# Editing a minibinder against a DUF2835 protein

The target was a DUF2835 domain-containing protein from Alteromonadaceae.

Target sequence: MKAYFFRLNLAYDECIHFYHASTPHALLMAESGERVQVPAYTLRPFIGHTGIQGRFRLLTDENNKIQSFERVG

Starting binder sequence: GSSERAILVAGEPDEKLYEKEVVVKTEEGYRRAKEVFTRYRDRYGLPLMLQKDDDNYVIVMVRDVESEEDLREFERIFEEALRELQ

Predicted structure:
């Protein structure tokens, strides 16, 4: 299993687009420097009134299939 | 150099995506729920979204459902995990 960590600070206006079919993916910058494109639904549970803030861990298998996405800070 | 690899994380298509959630109020309950649902994720290949904050802990299991049989199976799996948790 592979892990990527993200420190996110996305405004609510940016996050509302993740509910639209025209925005199927979000492009995130990992702390390790990779650009990681995830399905938009990955972020939806974390959208609050001020957007998305915190530190998150993405786990994938060796084929880059999503296993989990978790707020860790 | 400055060349960065883009990594595409494969996930289920958004159309017909079904979600089930459990909300837990304590950190001990969250750790137990996470352990249970992680086993079901591994057993059935169903990704989890894990929200942890000071007042609420939420675990969301998702599945791309293509038929009534798939939906019934997803509901059975989620209920089974809940029973094990409770």
């Amino acid at each position: 299993m592979k892990a990527y960590f993200f420190r996110l600070n996305l405004a609510y206006d940016e996050c509302i687009h993740f509910y639209h079919a025209s925005t199927p993916h979000a492009l995130l910058m990992a702390e390790s420097g990779e650009r990681v494109q995830v399905p938009a639904y990955t972020l939806r549970p974390f959208i609050g009134h001020t957007g998305i803030q915190g530190r998150f861990r993405l786990l994938t298998d060796e084929n880059n299939k999503i296993q989990s996405f978790e707020r860790v800070g | 150099g400055s060349s960065e690899r883009a990594i595409l994380v494969a996930g289920e298509p958004d159309e017909k995506l079904y979600e089930k959630e459990v909300v837990v109020k304590t950190e001990e309950g969250y750790r137990r729920a996470k352990e249970v649902f992680t086993r079901y994720r591994d057993r059935y290949g169903l990704p989890l979204m894990l929200q942890k904050d000071d007042d609420n802990y939420v675990i969301v299991m998702v599945r791309d459902v293509e038929s009534e049989e798939d939906l019934r199976e997803f509901e059975r799996i989620f209920e089974e995990a809940l029973r094990e948790l409770q």

All structures and binding effects were predicted rather than measured, and may be mistaken.

## Step 1: K34R

The edit K34R exchanged one positive side chain for another in the binder's first helix. The starting design had no reliable placement on the target, so Lys34 had no assignable partners. Scoring placed the variant below the start in predicted binding. Its placement was also uncertain, leaving the decline unexplained, and the start remained the working design.

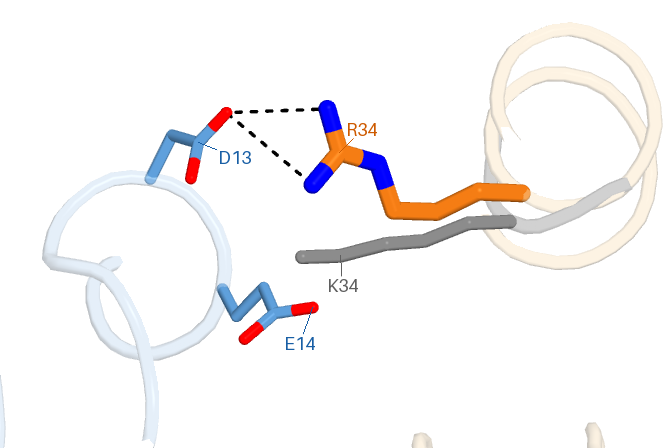
K34R near target Asp13 and Glu14, with the old binder overlaid on the new pose (old side chain gray, new one orange, target residues blue). Each close-up shows one of several predicted models, with close polar atoms joined by dashes; a bond that most other predictions lack is treated as absent in the text.

## Step 2: E4K

E4K reversed the charge of binder Glu4, a loop residue with no established contacts. The prediction was a probable impairment. No dependable complex emerged to show why, and Glu4 stayed.

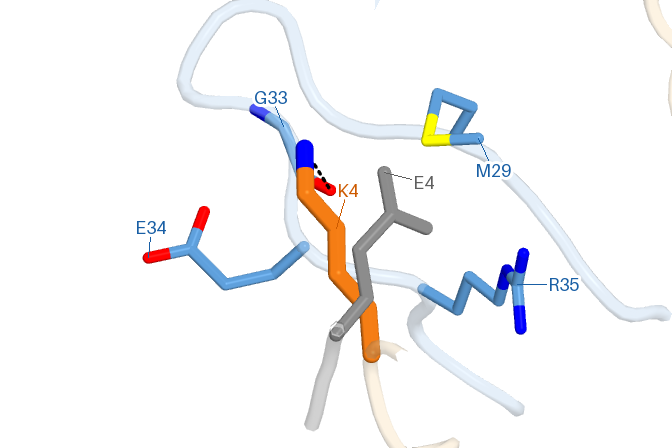
E4K with target Met29, Gly33, Glu34 and Arg35.

## Step 3: L50I

Leu50, in the binder's second strand, likewise had no defined partners. When L50I moved its branch point nearer the backbone, predicted binding declined. The binding arrangement remained unresolved, and the edit was dropped.

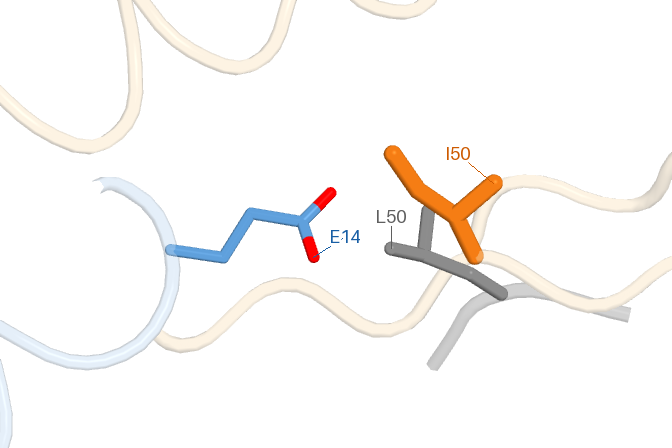
L50I near target Glu14, with the old binder overlaid on the new pose.

## Step 4: Q51N

Q51N shortened the neighboring Gln51, whose contacts were also unknown, by one methylene group. It left the design a far stronger predicted binder and was carried forward.

The binder now had a well-defined position, with Asn51 resting against target Phe46 and hydrogen bonding to target Arg71. Because both side chains end in an amide, the difference probably lay in reach: the shorter one could present that group to the arginine while fitting beside the aromatic ring.

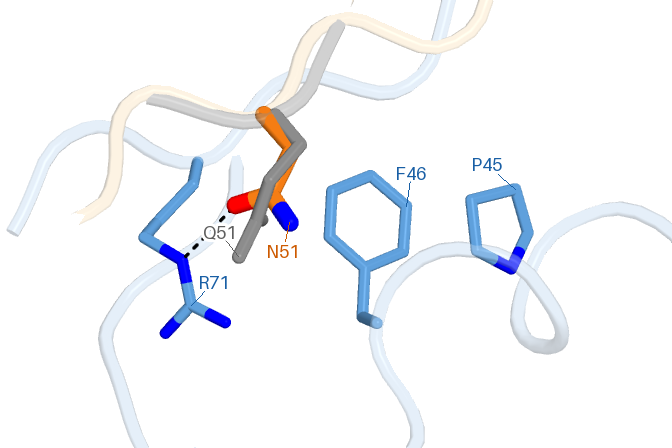
Q51N with target Pro45, Phe46 and Arg71.

## Step 5: N51W

N51W put a large indole where binder Asn51 met target Phe46 and Arg71. Computed binding fell far below that of the working design, and the binder could no longer be placed reliably. Tryptophan was probably too bulky and unable to reproduce the amide's hydrogen bonding, so Asn51 stayed.

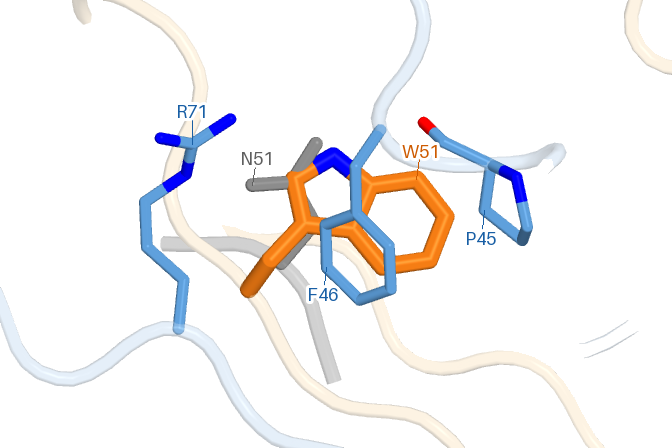
N51W overlaid on the earlier pose, with target Pro45, Phe46 and Arg71.

## Step 6: I7V

I7V trimmed binder Ile7, a loop residue that touched target Tyr4, Glu34 and Val36 and made backbone hydrogen bonds with Arg35 and Gln37. The prediction was a probable wash. Val7 lost the Glu34 contact but kept the others, suggesting that the extra methyl group mattered little. The working design retained isoleucine.

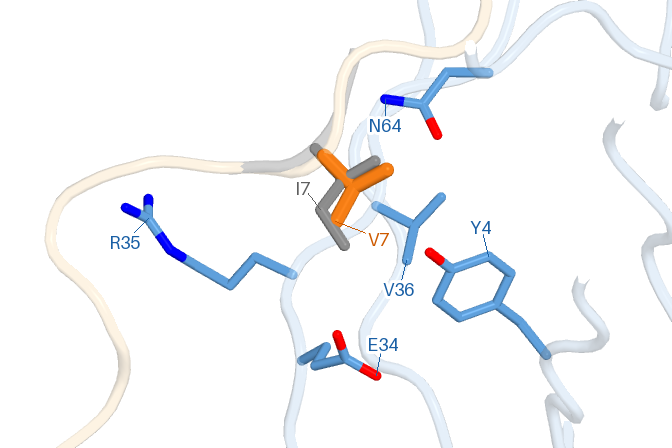
I7V with target Tyr4, Glu34, Arg35, Val36 and Asn64.

## Step 7: A10D

Binder Ala10 was hydrogen bonded, backbone to backbone, with target Asn64 and Ile66. When A10D added a negative charge to this loop, predicted binding held about steady. Asp10 kept the Asn64 bond and lost the one to Ile66. A position that works through its backbone may be fairly tolerant of side-chain changes. The edit was not adopted.

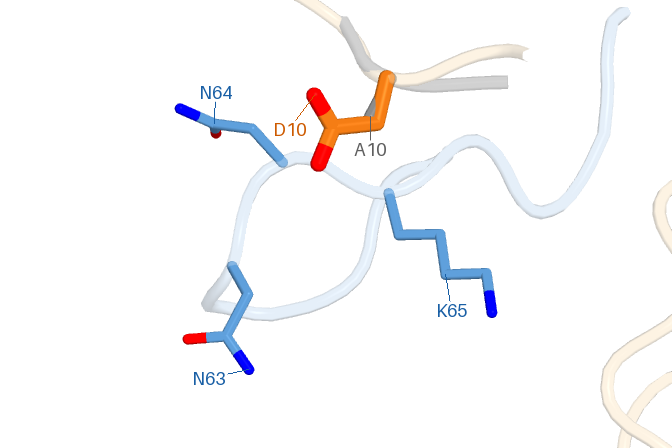
A10D with target Asn63, Asn64 and Lys65.

## Step 8: L50F

L50F enlarged binder Leu50, which now paired with the backbone of target Phe69 and Arg71 and lay against Glu70. The edit left a far weaker predicted binder and was discarded.

Phe50 preserved those interactions and reached target Ser68, but binder Lys34 lost its packing against target Glu70. The rigid ring may have crowded the space beside the paired strands.

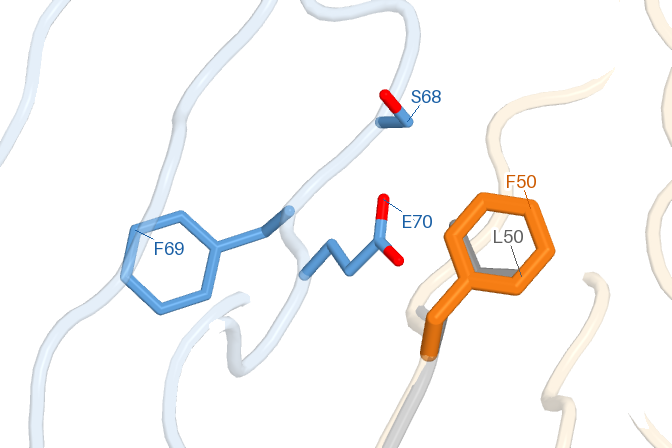
L50F with target Ser68, Phe69 and Glu70.

## Step 9: N51A

N51A removed the amide of binder Asn51, the partner of target Phe46 and Arg71. Scoring put its predicted binding far below the working design's, and the complex again became uncertain. Smallness alone was apparently insufficient, since a methyl group offers no hydrogen bond to the arginine. Asparagine was retained.

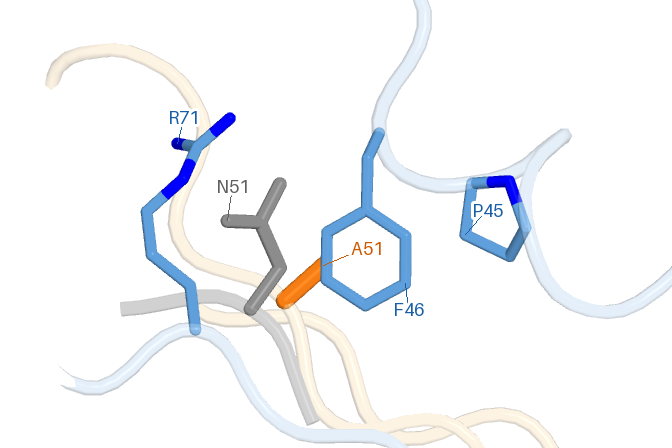
N51A with target Pro45, Phe46 and Arg71.

## Step 10: S3Y

S3Y placed an aromatic ring at binder Ser3, a loop residue without consistent target contacts. The computed result was a probable impairment, and serine stayed.

Tyr3 found no lasting partner either. Meanwhile, binder Ile7 lost its contact with target Glu34 and its backbone bond to Arg35, and binder Leu8 parted from target Gln37. The added bulk may have disturbed the loop farther along.

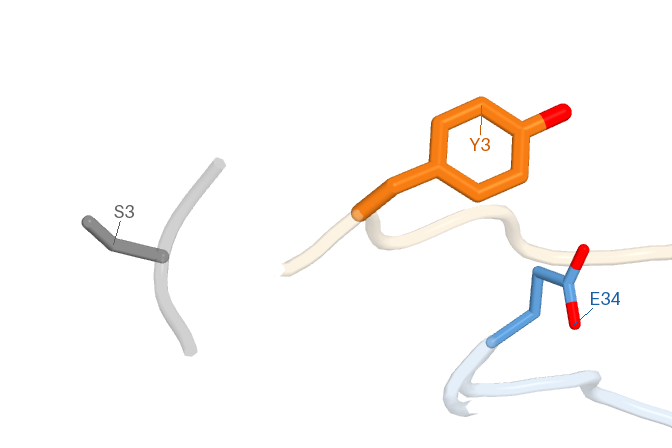
S3Y near target Glu34, with the old binder overlaid on the new pose.

## Step 11: I7W

Binder Ile7 still sat against target Tyr4, Glu34 and Val36, its backbone bonded to Arg35 and Gln37. When I7W was introduced, predicted binding declined.

The binder shifted, with Trp7 touching target Leu27 and Met29 and bonding to the Leu27 backbone. Binder Ala6 reached target Leu10, and binder Leu8 traded target Gln37 for His17 and Phe18. Binder Val9 lost its hold on target Gln37 and Val38. The indole probably did not fit the original site, and the new contacts failed to compensate. The edit was set aside.

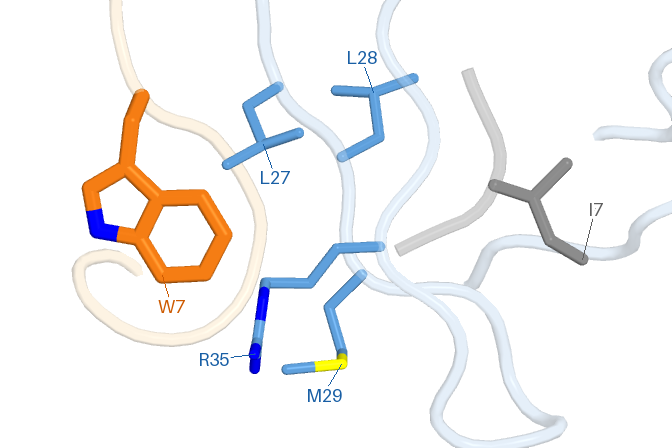
I7W with target Leu27, Leu28, Met29 and Arg35, the old binder overlaid on the new pose.

## Step 12: D64E

D64E lengthened Asp64, in the binder's third strand, which had no persistent contact with the target. It made the design a stronger predicted binder and joined Q51N in the working design. Glu64 did not engage the target consistently either, so contacts did not explain the gain. An indirect effect on the binder's fold was possible.

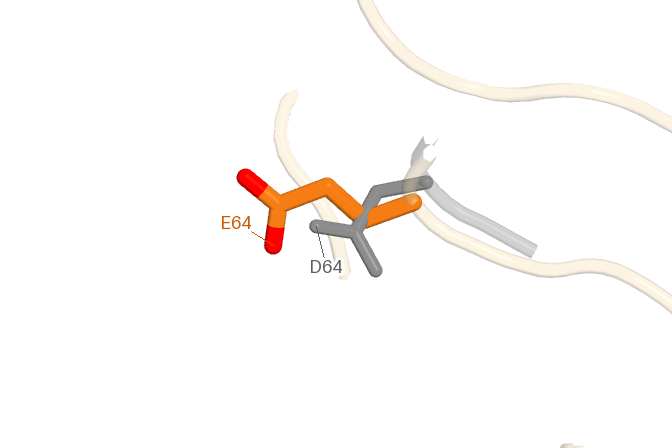
D64E, with no target residue close enough to be drawn.

## Step 13: N51Q

N51Q restored the original glutamine. In the updated working design, Asn51 touched target Phe46 and hydrogen bonded to both Arg71 and the Pro45 backbone. The reversion ranked far lower in predicted binding and was rejected. Reliable placement vanished even with binder Glu64 present, supporting the inference that this site needed an amide at asparagine's shorter reach.

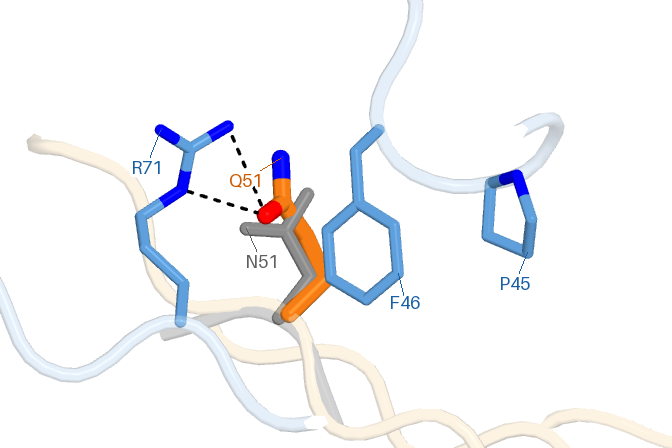
N51Q with target Pro45, Phe46 and Arg71.

## Step 14: V9I

V9I added a methyl group to binder Val9, which contacted target Pro39, Thr60 and Ile66 and paired with the Gln37 backbone. The prediction indicated little change. Ile9 kept these interactions and also touched target Val36, Gln37, Val38, Leu58 and Asn64. Valine perhaps already filled the site adequately, and it was retained.

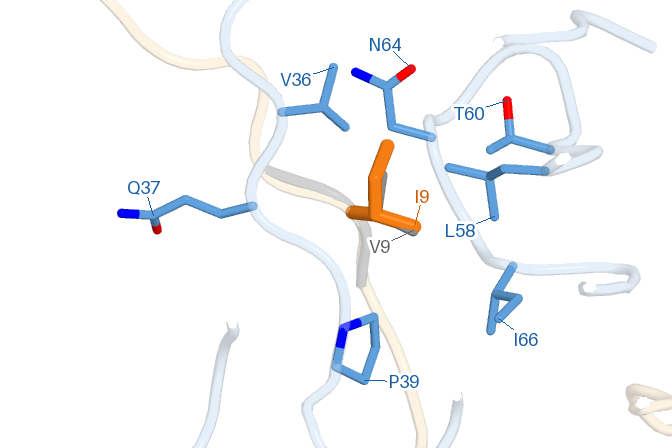
V9I with target Val36, Gln37, Pro39, Leu58, Thr60, Asn64 and Ile66.

## Step 15: Y30R

Tyr30, in the binder's first helix, only grazed target Glu70. When Y30R put a positive charge there, predicted binding declined sharply and the complex became ill defined. So light a contact hardly explained the loss; the aromatic ring may instead have supported the binder's own structure. Tyrosine stayed.

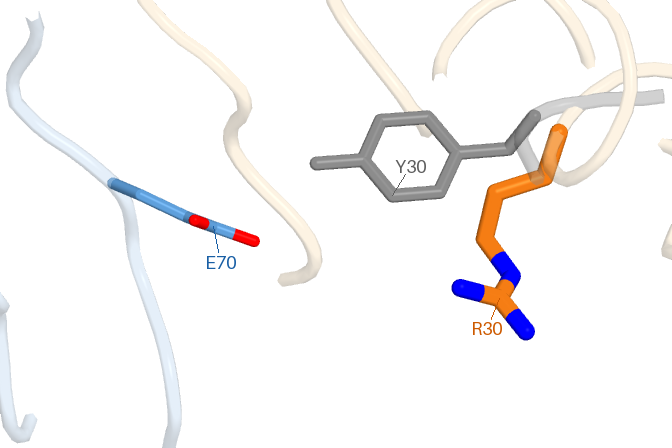
Y30R overlaid on the earlier pose, with target Glu70.

## Step 16: E4W

E4W replaced binder Glu4, which had no regular target partner in the working design. It produced a far weaker predicted binder and was dropped.

Trp4 lay against target Arg35, but binder Ala6 lost that same partner, and binder Glu12 lost its hydrogen bonds to target Tyr41. The new contact may have pulled the loop away from more useful ones.

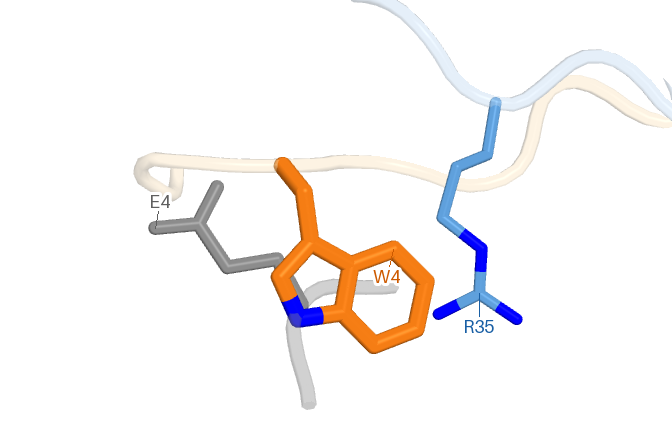
E4W near target Arg35, with the old binder overlaid on the new pose.

## Step 17: L48F

L48F enlarged Leu48, in the binder's second strand, whose backbone paired with target Gln67 and Phe69. Scoring placed the variant far below the working design in predicted binding, and leucine was kept.

Phe48 maintained the pairing and touched target Ser68, while binder Tyr30 gained a hydrogen bond to target Glu70. However, binder Met49 lost contact with target Tyr41, and binder Glu12 exchanged a hydrogen bond to that tyrosine for simple packing. As with L50F, a ring near Ser68 seemed to unsettle neighboring interactions.

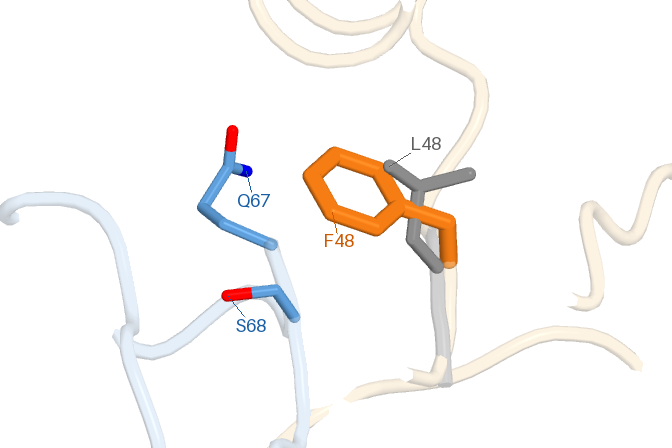
L48F with target Gln67 and Ser68.

## What the target wants from a binder

The best design carried Q51N/D64E and was predicted to bind far better than the start, with a confidently modelled interface.

Final binder sequence: GSSERAILVAGEPDEKLYEKEVVVKTEEGYRRAKEVFTRYRDRYGLPLMLNKDDDNYVIVMVREVESEEDLREFERIFEEALRELQ

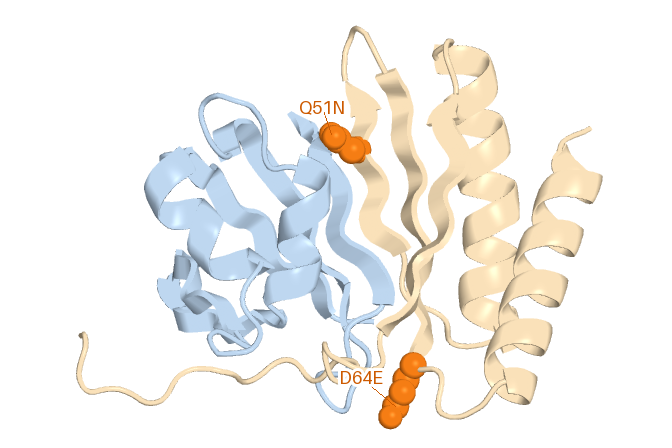
The final complex, with the target pale blue, the binder pale orange and the Q51N/D64E side chains as orange spheres.

The predictions favored a binder that paired with the target's backbone in two regions. Binder Leu48 and Leu50 ran along target Gln67 to Arg71, with binder Met49 covering target Tyr41, Thr42, Pro45 and Phe46. In the binder's loop, Ile7 and Val9 paired with target Arg35 and Gln37, and Ala10 with target Asn64 and Ile66. Salt bridges joined binder Asp14 to target Arg44 and binder Lys34 to target Glu70.

The clearest computed preference was for asparagine at binder position 51, over glutamine, alanine and tryptophan. Glutamate was favored over aspartate at 64, and tyrosine over arginine at 30. Either valine or isoleucine served at 7 and 9, and either alanine or aspartate at 10. The predictions disfavored phenylalanine in place of leucine at 48 or 50, and the large aromatics tried at 3, 4 and 7, each of which cost contacts elsewhere in the interface.